Side-chain replacements in a minibinder against GldB

The binder covered a mixed surface on the gliding motility lipoprotein GldB from Bacteroidota, where aromatic, methionine and leucine side chains lay among acidic residues and exposed loop backbone. All structures and binding effects described here were predicted by computation, and none was measured in a laboratory.

Target sequence: MCKRILFIPIFILVLTSCKNNALDVDISGVDAKPLEVLRLENDLFAINAANFDEKNKALNAKYGTYYEHYISGFLNPLGGTRDSLYKSKVLDFTQDKDMKETYAYVRKLYPDAAIEEINNELTNCVKRFKYHFPKRRLPTKLITCTTGYNYAVAYMDSALILGMDMYLNDTAKFYQMLNTPKYQVRMMNENYILPNLAKGWMLIEFDNAKSINTLLYHTIFYGKIFYAINALLPNTNDSLIIGYTSKQMKYCDENEKNLWGYFAEKNRLYENNLKTVQELTTDGPFTGAISKECPPRIAMWIGWQIVRSYMKNNKEVTLEQLMNETDSQKILSKSKYRP

Starting binder, 94 residues: MEKEFDFEKLLKKIKKVREESRKNKITWLEAQRRMREIFREFMEEYDLTYEEFYDLLEKYFETNNLSDEDRKVIKIILNMIKALARGGVIIPPF

Backbone model:
Amino acid sequence: MCKRILFIPIFILVLTSCKNNALDVDISGVDAKPLEVLRLENDLFAINAANFDEKNKALNAKYGTYYEHYISGFLNPLGGTRDSLYKSKVLDFTQDKDMKETYAYVRKLYPDAAIEEINNELTNCVKRFKYHFPKRRLPTKLITCTTGYNYAVAYMDSALILGMDMYLNDTAKFYQMLNTPKYQVRMMNENYILPNLAKGWMLIEFDNAKSINTLLYHTIFYGKIFYAINALLPNTNDSLIIGYTSKQMKYCDENEKNLWGYFAEKNRLYENNLKTVQELTTDGPFTGAISKECPPRIAMWIGWQIVRSYMKNNKEVTLEQLMNETDSQKILSKSKYRP
Amino acid sequence: MEKEFDFEKLLKKIKKVREESRKNKITWLEAQRRMREIFREFMEEYDLTYEEFYDLLEKYFETNNLSDEDRKVIKIILNMIKALARGGVIIPPF
Repeated sequence: MCKRILFIPIFILVLTSCKNNALDVDISGVDAKPLEVLRLENDLFAINAANFDEKNKALNAKYGTYYEHYISGFLNPLGGTRDSLYKSKVLDFTQDKDMKETYAYVRKLYPDAAIEEINNELTNCVKRFKYHFPKRRLPTKLITCTTGYNYAVAYMDSALILGMDMYLNDTAKFYQMLNTPKYQVRMMNENYILPNLAKGWMLIEFDNAKSINTLLYHTIFYGKIFYAINALLPNTNDSLIIGYTSKQMKYCDENEKNLWGYFAEKNRLYENNLKTVQELTTDGPFTGAISKECPPRIAMWIGWQIVRSYMKNNKEVTLEQLMNETDSQKILSKSKYRP
Repeated sequence: MEKEFDFEKLLKKIKKVREESRKNKITWLEAQRRMREIFREFMEEYDLTYEEFYDLLEKYFETNNLSDEDRKVIKIILNMIKALARGGVIIPPF
């Protein structure tokens, strides 16, 4: 009987022409443990009326404060686990036909082996984060759950949270039943799991919570965030990181000069105007303030190009120094950004 | 509180959907779909983004004397609106 060589299928062409990519740092000497994987959906959907008391005790021990937040933020708002309605709310959810079908779909697409593959790739992101930010705390857990189709990722208490029901592919009947917009459904697949985990992680890690309403501040803020995501995922296509289609990427490349002209006109960058910021940073099918052909969240993409130019023209600046830089005008000025 | 946003009408509509779900007349997913439709109708009526809707409803929650039931319902709406505004990549403050 012939020996078979088992290949773990990695896309053979993961080695790109980007071997000179400054973000693809050598992590071979970086030590980081894989995150502890906890699958809340498995524990939760094993609950029934007969075993509730037994299963409930195990949940608090296993998930700690995250379980309380899951219940108080989702299944039993404001009441949490200490309210008289808690048990009935959990049973209503776990016994619901639609939620049971959702769980079955998650199990089919994301068995433990599939989550382990994601966690292995996520470990490389953690190593890259540790390389760039050696003094910062690392995530220690990857918790999967079903979110009732409400959110895809979160980060709290050193745990990255992954909503598996947000990644069921565009063929899943549940998104049509919810009337989920097609521009969102397009990204509800496995290819967006790592980019979205990195985005959720970086947004929480570097959120400064300031209420600054200038377009310049938000453009540069998101530029720094997407540059950091790219540093964690140096071999991932830009289209997956920013969430644009090939047509949208082409639009950006062909119109970059005109897009920057729109941002740089008169007082737009410096005006304290939350409405302008929201129009250029909010998700949607397009950025209507510019055109129906302009991708959504265009300030995030423009900011990313500005920060790329800044780092290219200031090679002594580390990623840590970039993320600590609070002077958005300095970044813009030193970027020499002239598309 | 400004009377130009009829949050009492919004709460009444949401409570009705939640009551039907509690009585098992509709599934959880159908209840979610109906609540999302109610949000879209409210936002269209007042020309709001999800972020504007969130901010206005949060201010209403903070500045009014509300029953315990109304406070719970508003928190549910706020959590759902936040999720919808973020396009599936969410940083929830639970």

At the start, the binder's second helix lay against target Phe93, Asp98, Met99, Gly148 to Asn150, Met177 and Leu178. Its fourth helix ran along the target segment from Gly73 to Leu78, and its tail reached Ala152, Met156 and Lys199. In each round, a script made replacements in the incumbent, the best design so far, and the variant was compared with it.

Round 1. T27N with G88Q was predicted to impair binding, and neither was kept. Binder Asn27 preserved the hydrogen bond to target Asp98. In the tail, Gln88 kept the backbone hydrogen bond to target Ala152 and added packing against Met166. These contacts did not explain the decline, although glycine may have allowed a loop shape less accessible to glutamine.

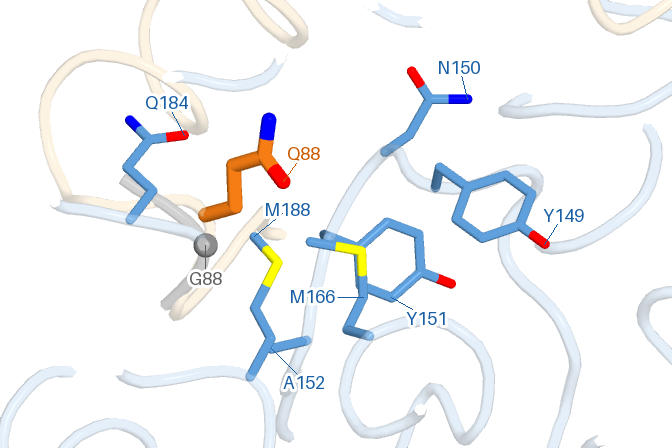
G88Q near target Ala152 and Met166, with the old side chain gray, the new one orange and target residues blue. The close-ups each come from a single predicted structure, whose polar contacts are dashed; only those that persist from model to model count as bonds in the text.

Round 2. With L29V, computed binding went up, and the variant became the incumbent. In the second helix, Leu29 had packed against target Asp98, Met99, Tyr149, Met177 and Leu178. Valine exchanged the Met99 contact for Phe174 and added a backbone hydrogen bond to Asp98. The shorter side chain probably let the helix sit more snugly in this largely hydrophobic patch.

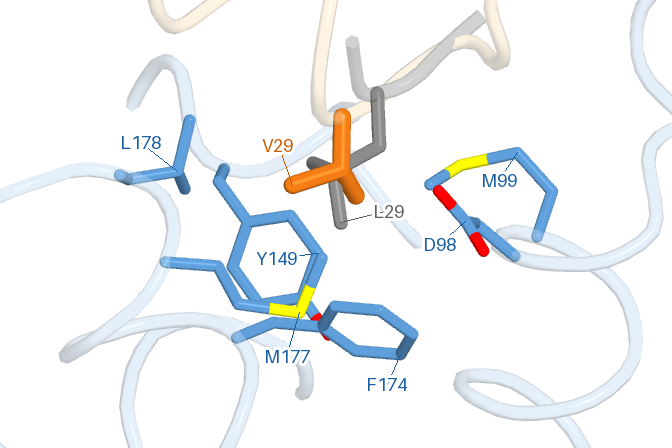
L29V among target Asp98, Met99, Tyr149, Phe174, Met177 and Leu178.

Round 3. S21F and E30D came out ahead in the prediction, and both were carried forward. Ser21, in the first helix, had made no lasting contact, whereas phenylalanine reached across to pack against target Asp92. Binder residue 30 only grazed the target before and after. The ring's added contact was the likelier cause, but the replacements were not tested apart.

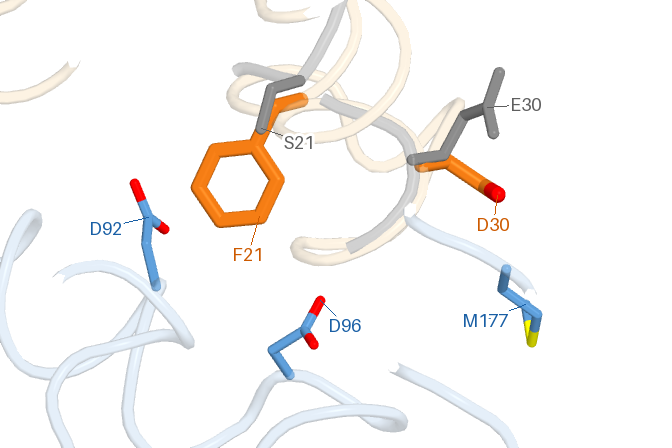
S21F and E30D with target Asp92, Asp96 and Met177.

Round 4. The variant carrying R22F and A83I ranked lower and was discarded. Phe22, in the first helix, made new contacts with target Pro77, Leu78, Lys89 and Asp92. Ile83, in the fourth, pressed against target Asn150 and Tyr151, where alanine had only brushed Asn150. However, binder Trp28 lost target Phe74, and binder Lys72 and Lys75 lost Leu78. The added bulk may have displaced existing packing.

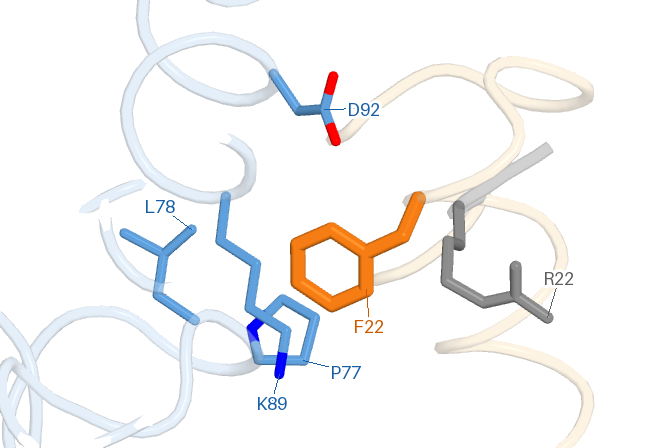
R22F beside target Pro77, Leu78, Lys89 and Asp92.

Round 5. Together, W28M, R71L and F94L sent computed binding sharply down, and the incumbent stayed. Trp28 had packed against target Phe74, Phe93, Asp96, Met99 and Gly148, and hydrogen-bonded to the Gly148 backbone. Methionine lost that bond and packed only against Phe93 and Met99. At the binder's end, Leu94 gave up the phenylalanine's contacts with target His69, Gly73 and Met156. Leu71 gained packing on target Leu78, which apparently could not offset the removal of both aromatic rings.

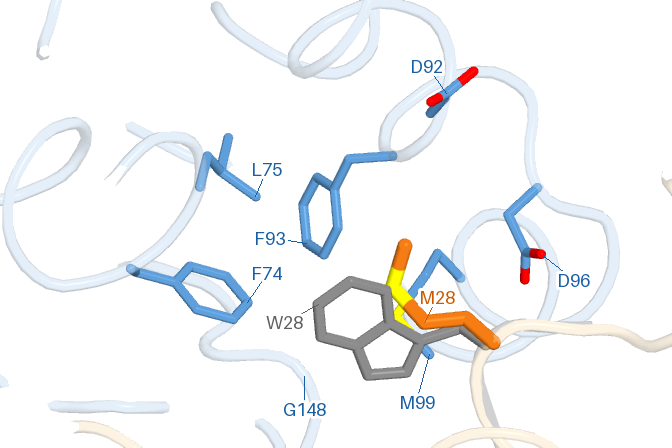
W28M among target Phe74, Phe93, Asp96, Met99 and Gly148.

Round 6. R71E plus A83V, both in the fourth helix, made the design less likely to bind, by the model, and was set aside. Glu71 lost the arginine's faint contact with target Leu78. Val83 packed against target Asn150 and Tyr151, while the hydrogen bond from binder Gln32 to Asn150 disappeared. Crowding near Asn150 was a possible cause, as was the charge reversal.

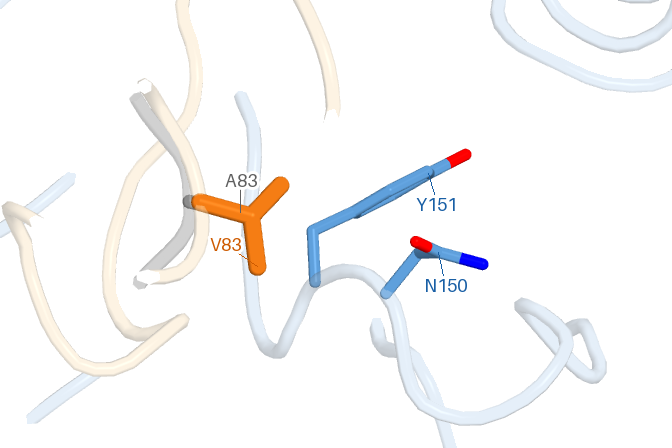
A83V next to target Asn150 and Tyr151.

Round 7. The combination of F21Y, A85N and V89I ranked higher and became the incumbent. Tyr21 still packed against target Asp92 and now hydrogen-bonded to the backbone of Asp92 and Phe93, plausibly through its added hydroxyl. In the tail, Ile89 kept target Val153 and exchanged Asn196 for Lys199, while Asn85 made no stable contact. Binder Asn79 and Met80 also gained packing on target Phe74, although Val29 lost its backbone bond. Tyrosine offered a chemical rationale, but no replacement could be credited alone.

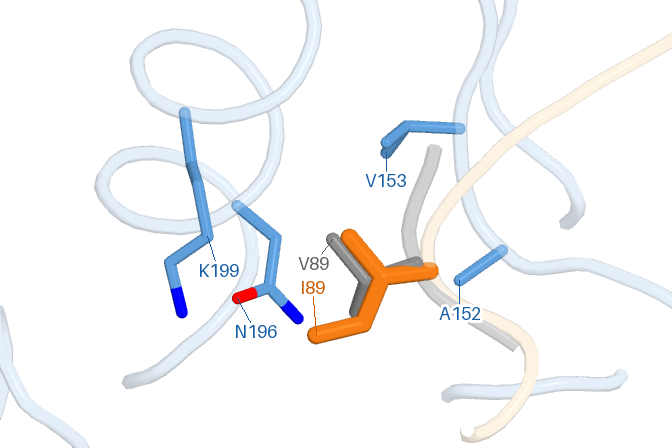
V89I with target Val153, Asn196 and Lys199.

Round 8. Y50D alone was predicted to impair binding and was not retained. Neither side chain at this third-helix position had a lasting target contact. Elsewhere, binder Glu51 lost its hydrogen bond to target Gln278, Lys72 its salt bridge to Asp83, and Asn79 its packing on Phe74, although other contacts formed. The effect seemed indirect, perhaps through altered packing or charge within the binder.

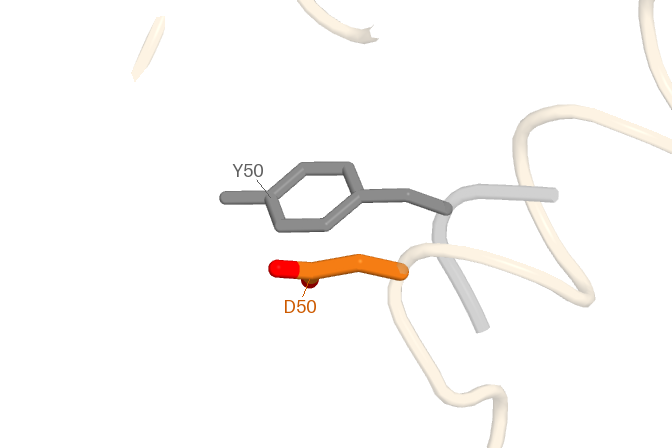
Y50D, with no target residue close enough to be drawn.

Round 9. After M80V, computed binding went down, so methionine was kept. Met80 had extended from the fourth helix to target Phe74, whereas valine made no stable contact. The long, flexible side chain was probably needed to reach the ring. New polar contacts from binder Arg22 to target Ser88 and Asp92 evidently did not compensate.

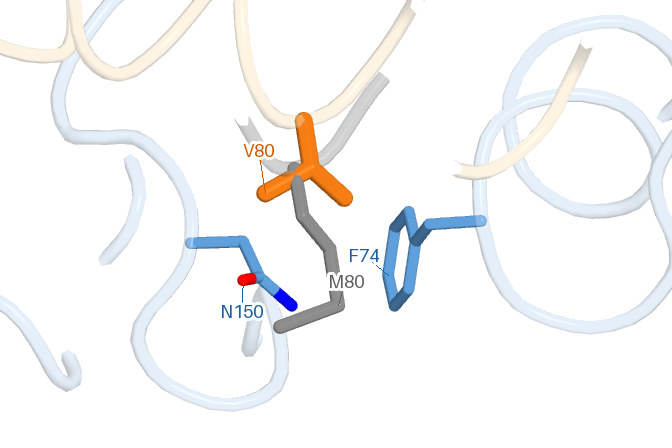
M80V near target Phe74 and Asn150.

Round 10. N24K left predicted binding essentially unchanged and was not adopted. Asn24, in the loop after the first helix, had no persistent contact, and lysine formed a salt bridge with target Asp92. Binder Pro92 meanwhile lost target Ala154. Exposed salt bridges often yield little, because water already stabilizes both charges.

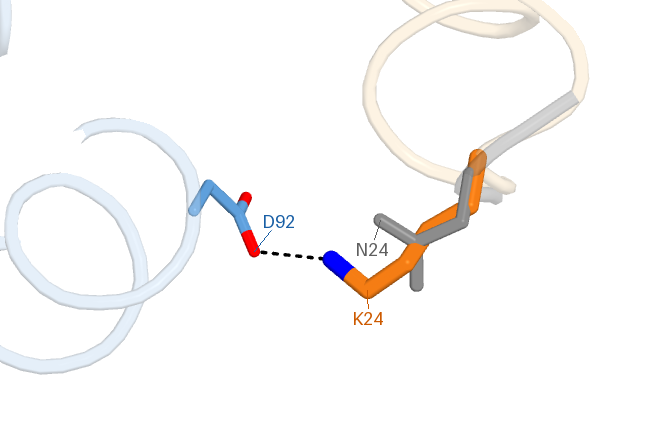
N24K beside target Asp92.

Round 11. Y21M, W28Q and E51F came out far behind in the prediction and were dropped. Met21 lost the tyrosine's packing and hydrogen bonds. Gln28 kept the backbone bond to target Asp96 and contact with Met99, but lost Phe74, Phe93 and Gly148. Phe51 still packed against target Gln278 but could not hydrogen-bond to it. As in round 5, a large decline accompanied the removal of Trp28, suggesting an anchoring role, though other replacements were present both times.

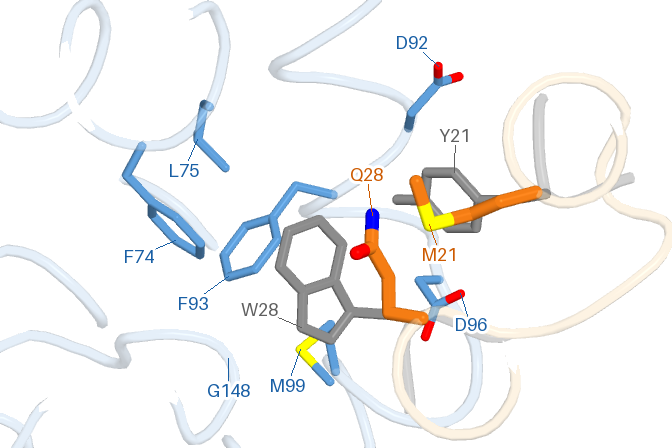
W28Q and Y21M with target Phe74, Asp92, Phe93, Met99 and Gly148.

Round 12. Q32M with Y50D ranked lower, leaving the incumbent in place. Gln32, in the second helix, had hydrogen-bonded to target Asn150 and the Gly148 backbone. Methionine, lacking the amide, only skimmed them, and Asp50 again made no stable contact. This polar site appeared better suited to glutamine, but Y50D alone had already lowered the prediction and could have accounted for the result.

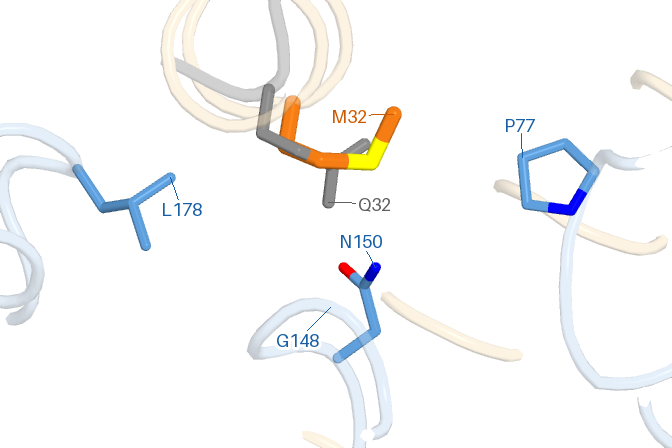
Q32M near target Gly148, Asn150 and Leu178.

Round 13. A design with R36E, R71M and I76V was less likely to bind, by the model, and was not kept. Arg36, in the second helix, had hydrogen-bonded to the backbone of target Tyr149 and packed against Leu178. Glutamate, shorter and unable to donate to a carbonyl, only grazed Leu178. Met71 and Val76 preserved their predecessors' contacts with target Leu78 and Pro77, making R36E the likeliest, though unproven, cause.

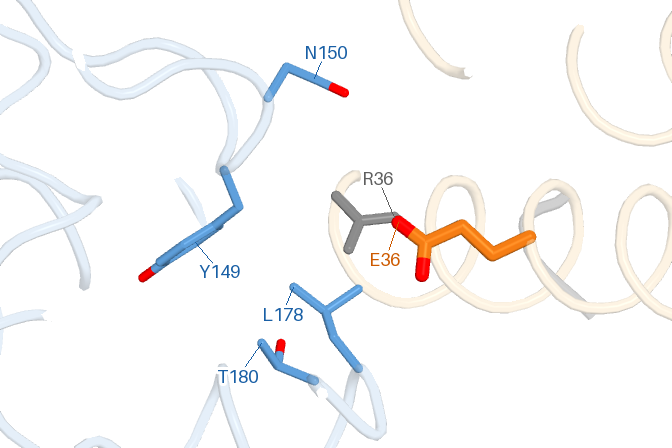
R36E beside target Tyr149 and Leu178.

Round 14. For A83I with P92R, computed binding went down, and both were discarded. Pro92, in the binder's tail, had packed against target Ala154 and Met156, whereas arginine left this nonpolar patch and merely brushed Ile204. Ile83 again met target Asn150 and Tyr151, while binder Asn79 and Met80 lost Phe74. Either the loss of proline's compact ring or crowding at position 83 could have been responsible.

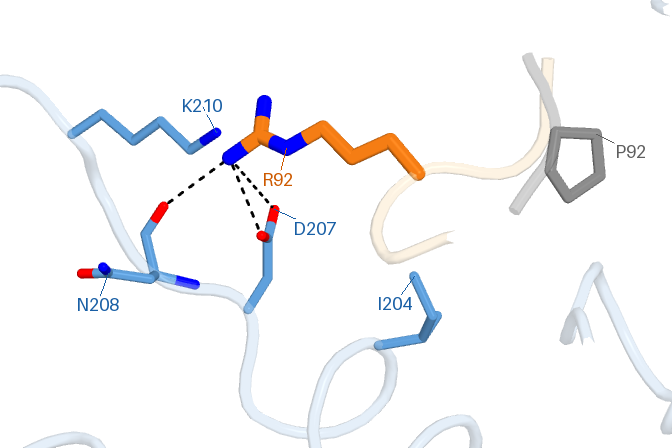
P92R, with the old binder laid onto the new pose, near target Ile204, Asp207, Asn208 and Lys210.

Round 15. Y50D with I76F ranked about level with the incumbent, which was retained. Phe76, in the fourth helix, kept the isoleucine's contact with target Pro77 and added Phe74. Asp50 remained away from the target, and binder Gln32 lost its bond to Asn150. Since Y50D alone had been unfavorable, the added aromatic packing may have offset it, but I76F was not tested by itself.

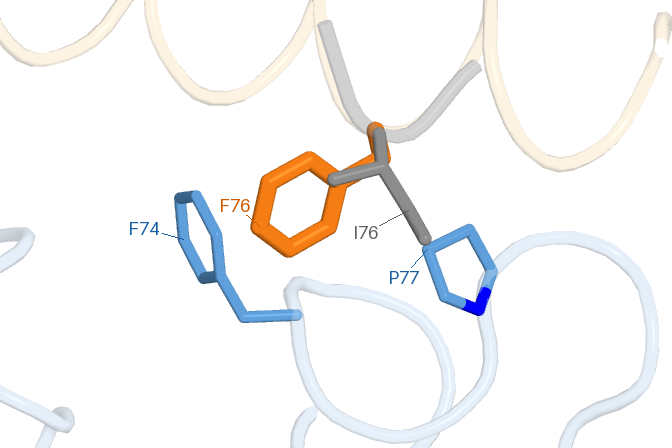
I76F against target Phe74 and Pro77.

The best design overall came from round 7 and carried S21Y, L29V, E30D, A85N and V89I. It ranked far higher than the starting binder, and its interface was predicted with confidence.

Final sequence: MEKEFDFEKLLKKIKKVREEYRKNKITWVDAQRRMREIFREFMEEYDLTYEEFYDLLEKYFETNNLSDEDRKVIKIILNMIKALNRGGIIIPPF

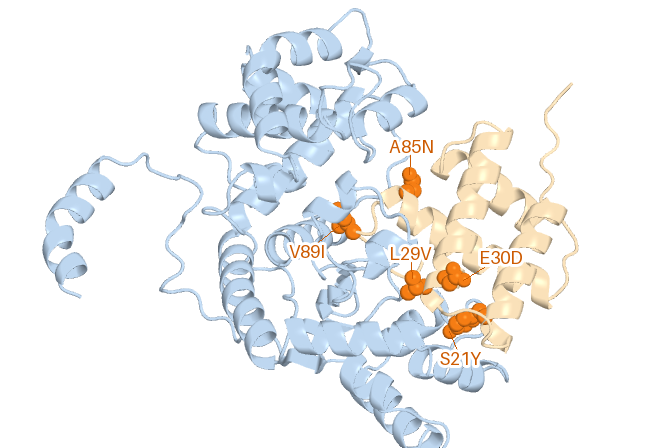
The final complex, with the target pale blue, the binder pale orange and side chains that differ from the start as orange spheres.

For this target, the predictions favored a hydrophobic core bordered by hydrogen bonds to exposed backbone. The best-supported choices were valine at binder position 29, against target Tyr149, Phe174, Met177 and Leu178, and the long methionine at 80, reaching Phe74. Combined replacements also pointed to tryptophan at 28, against target Phe74, Phe93 and Met99, and to tyrosine at 21, beside Asp92 and Phe93. More tentatively, they supported hydrogen-bond donors, Gln32 and Arg36, facing target Gly148 to Asn150, and a tail with Gly88 and nonpolar Ile89, Pro92 and Phe94.

The predictions argued against shortening Met80, placing aspartate at binder position 50 and, with less certainty about the cause, replacing Trp28, enlarging Ala83 or substituting Arg71. An extra salt bridge to target Asp92 brought no computed benefit, and added packing tended to disappoint when established contacts were lost along with it.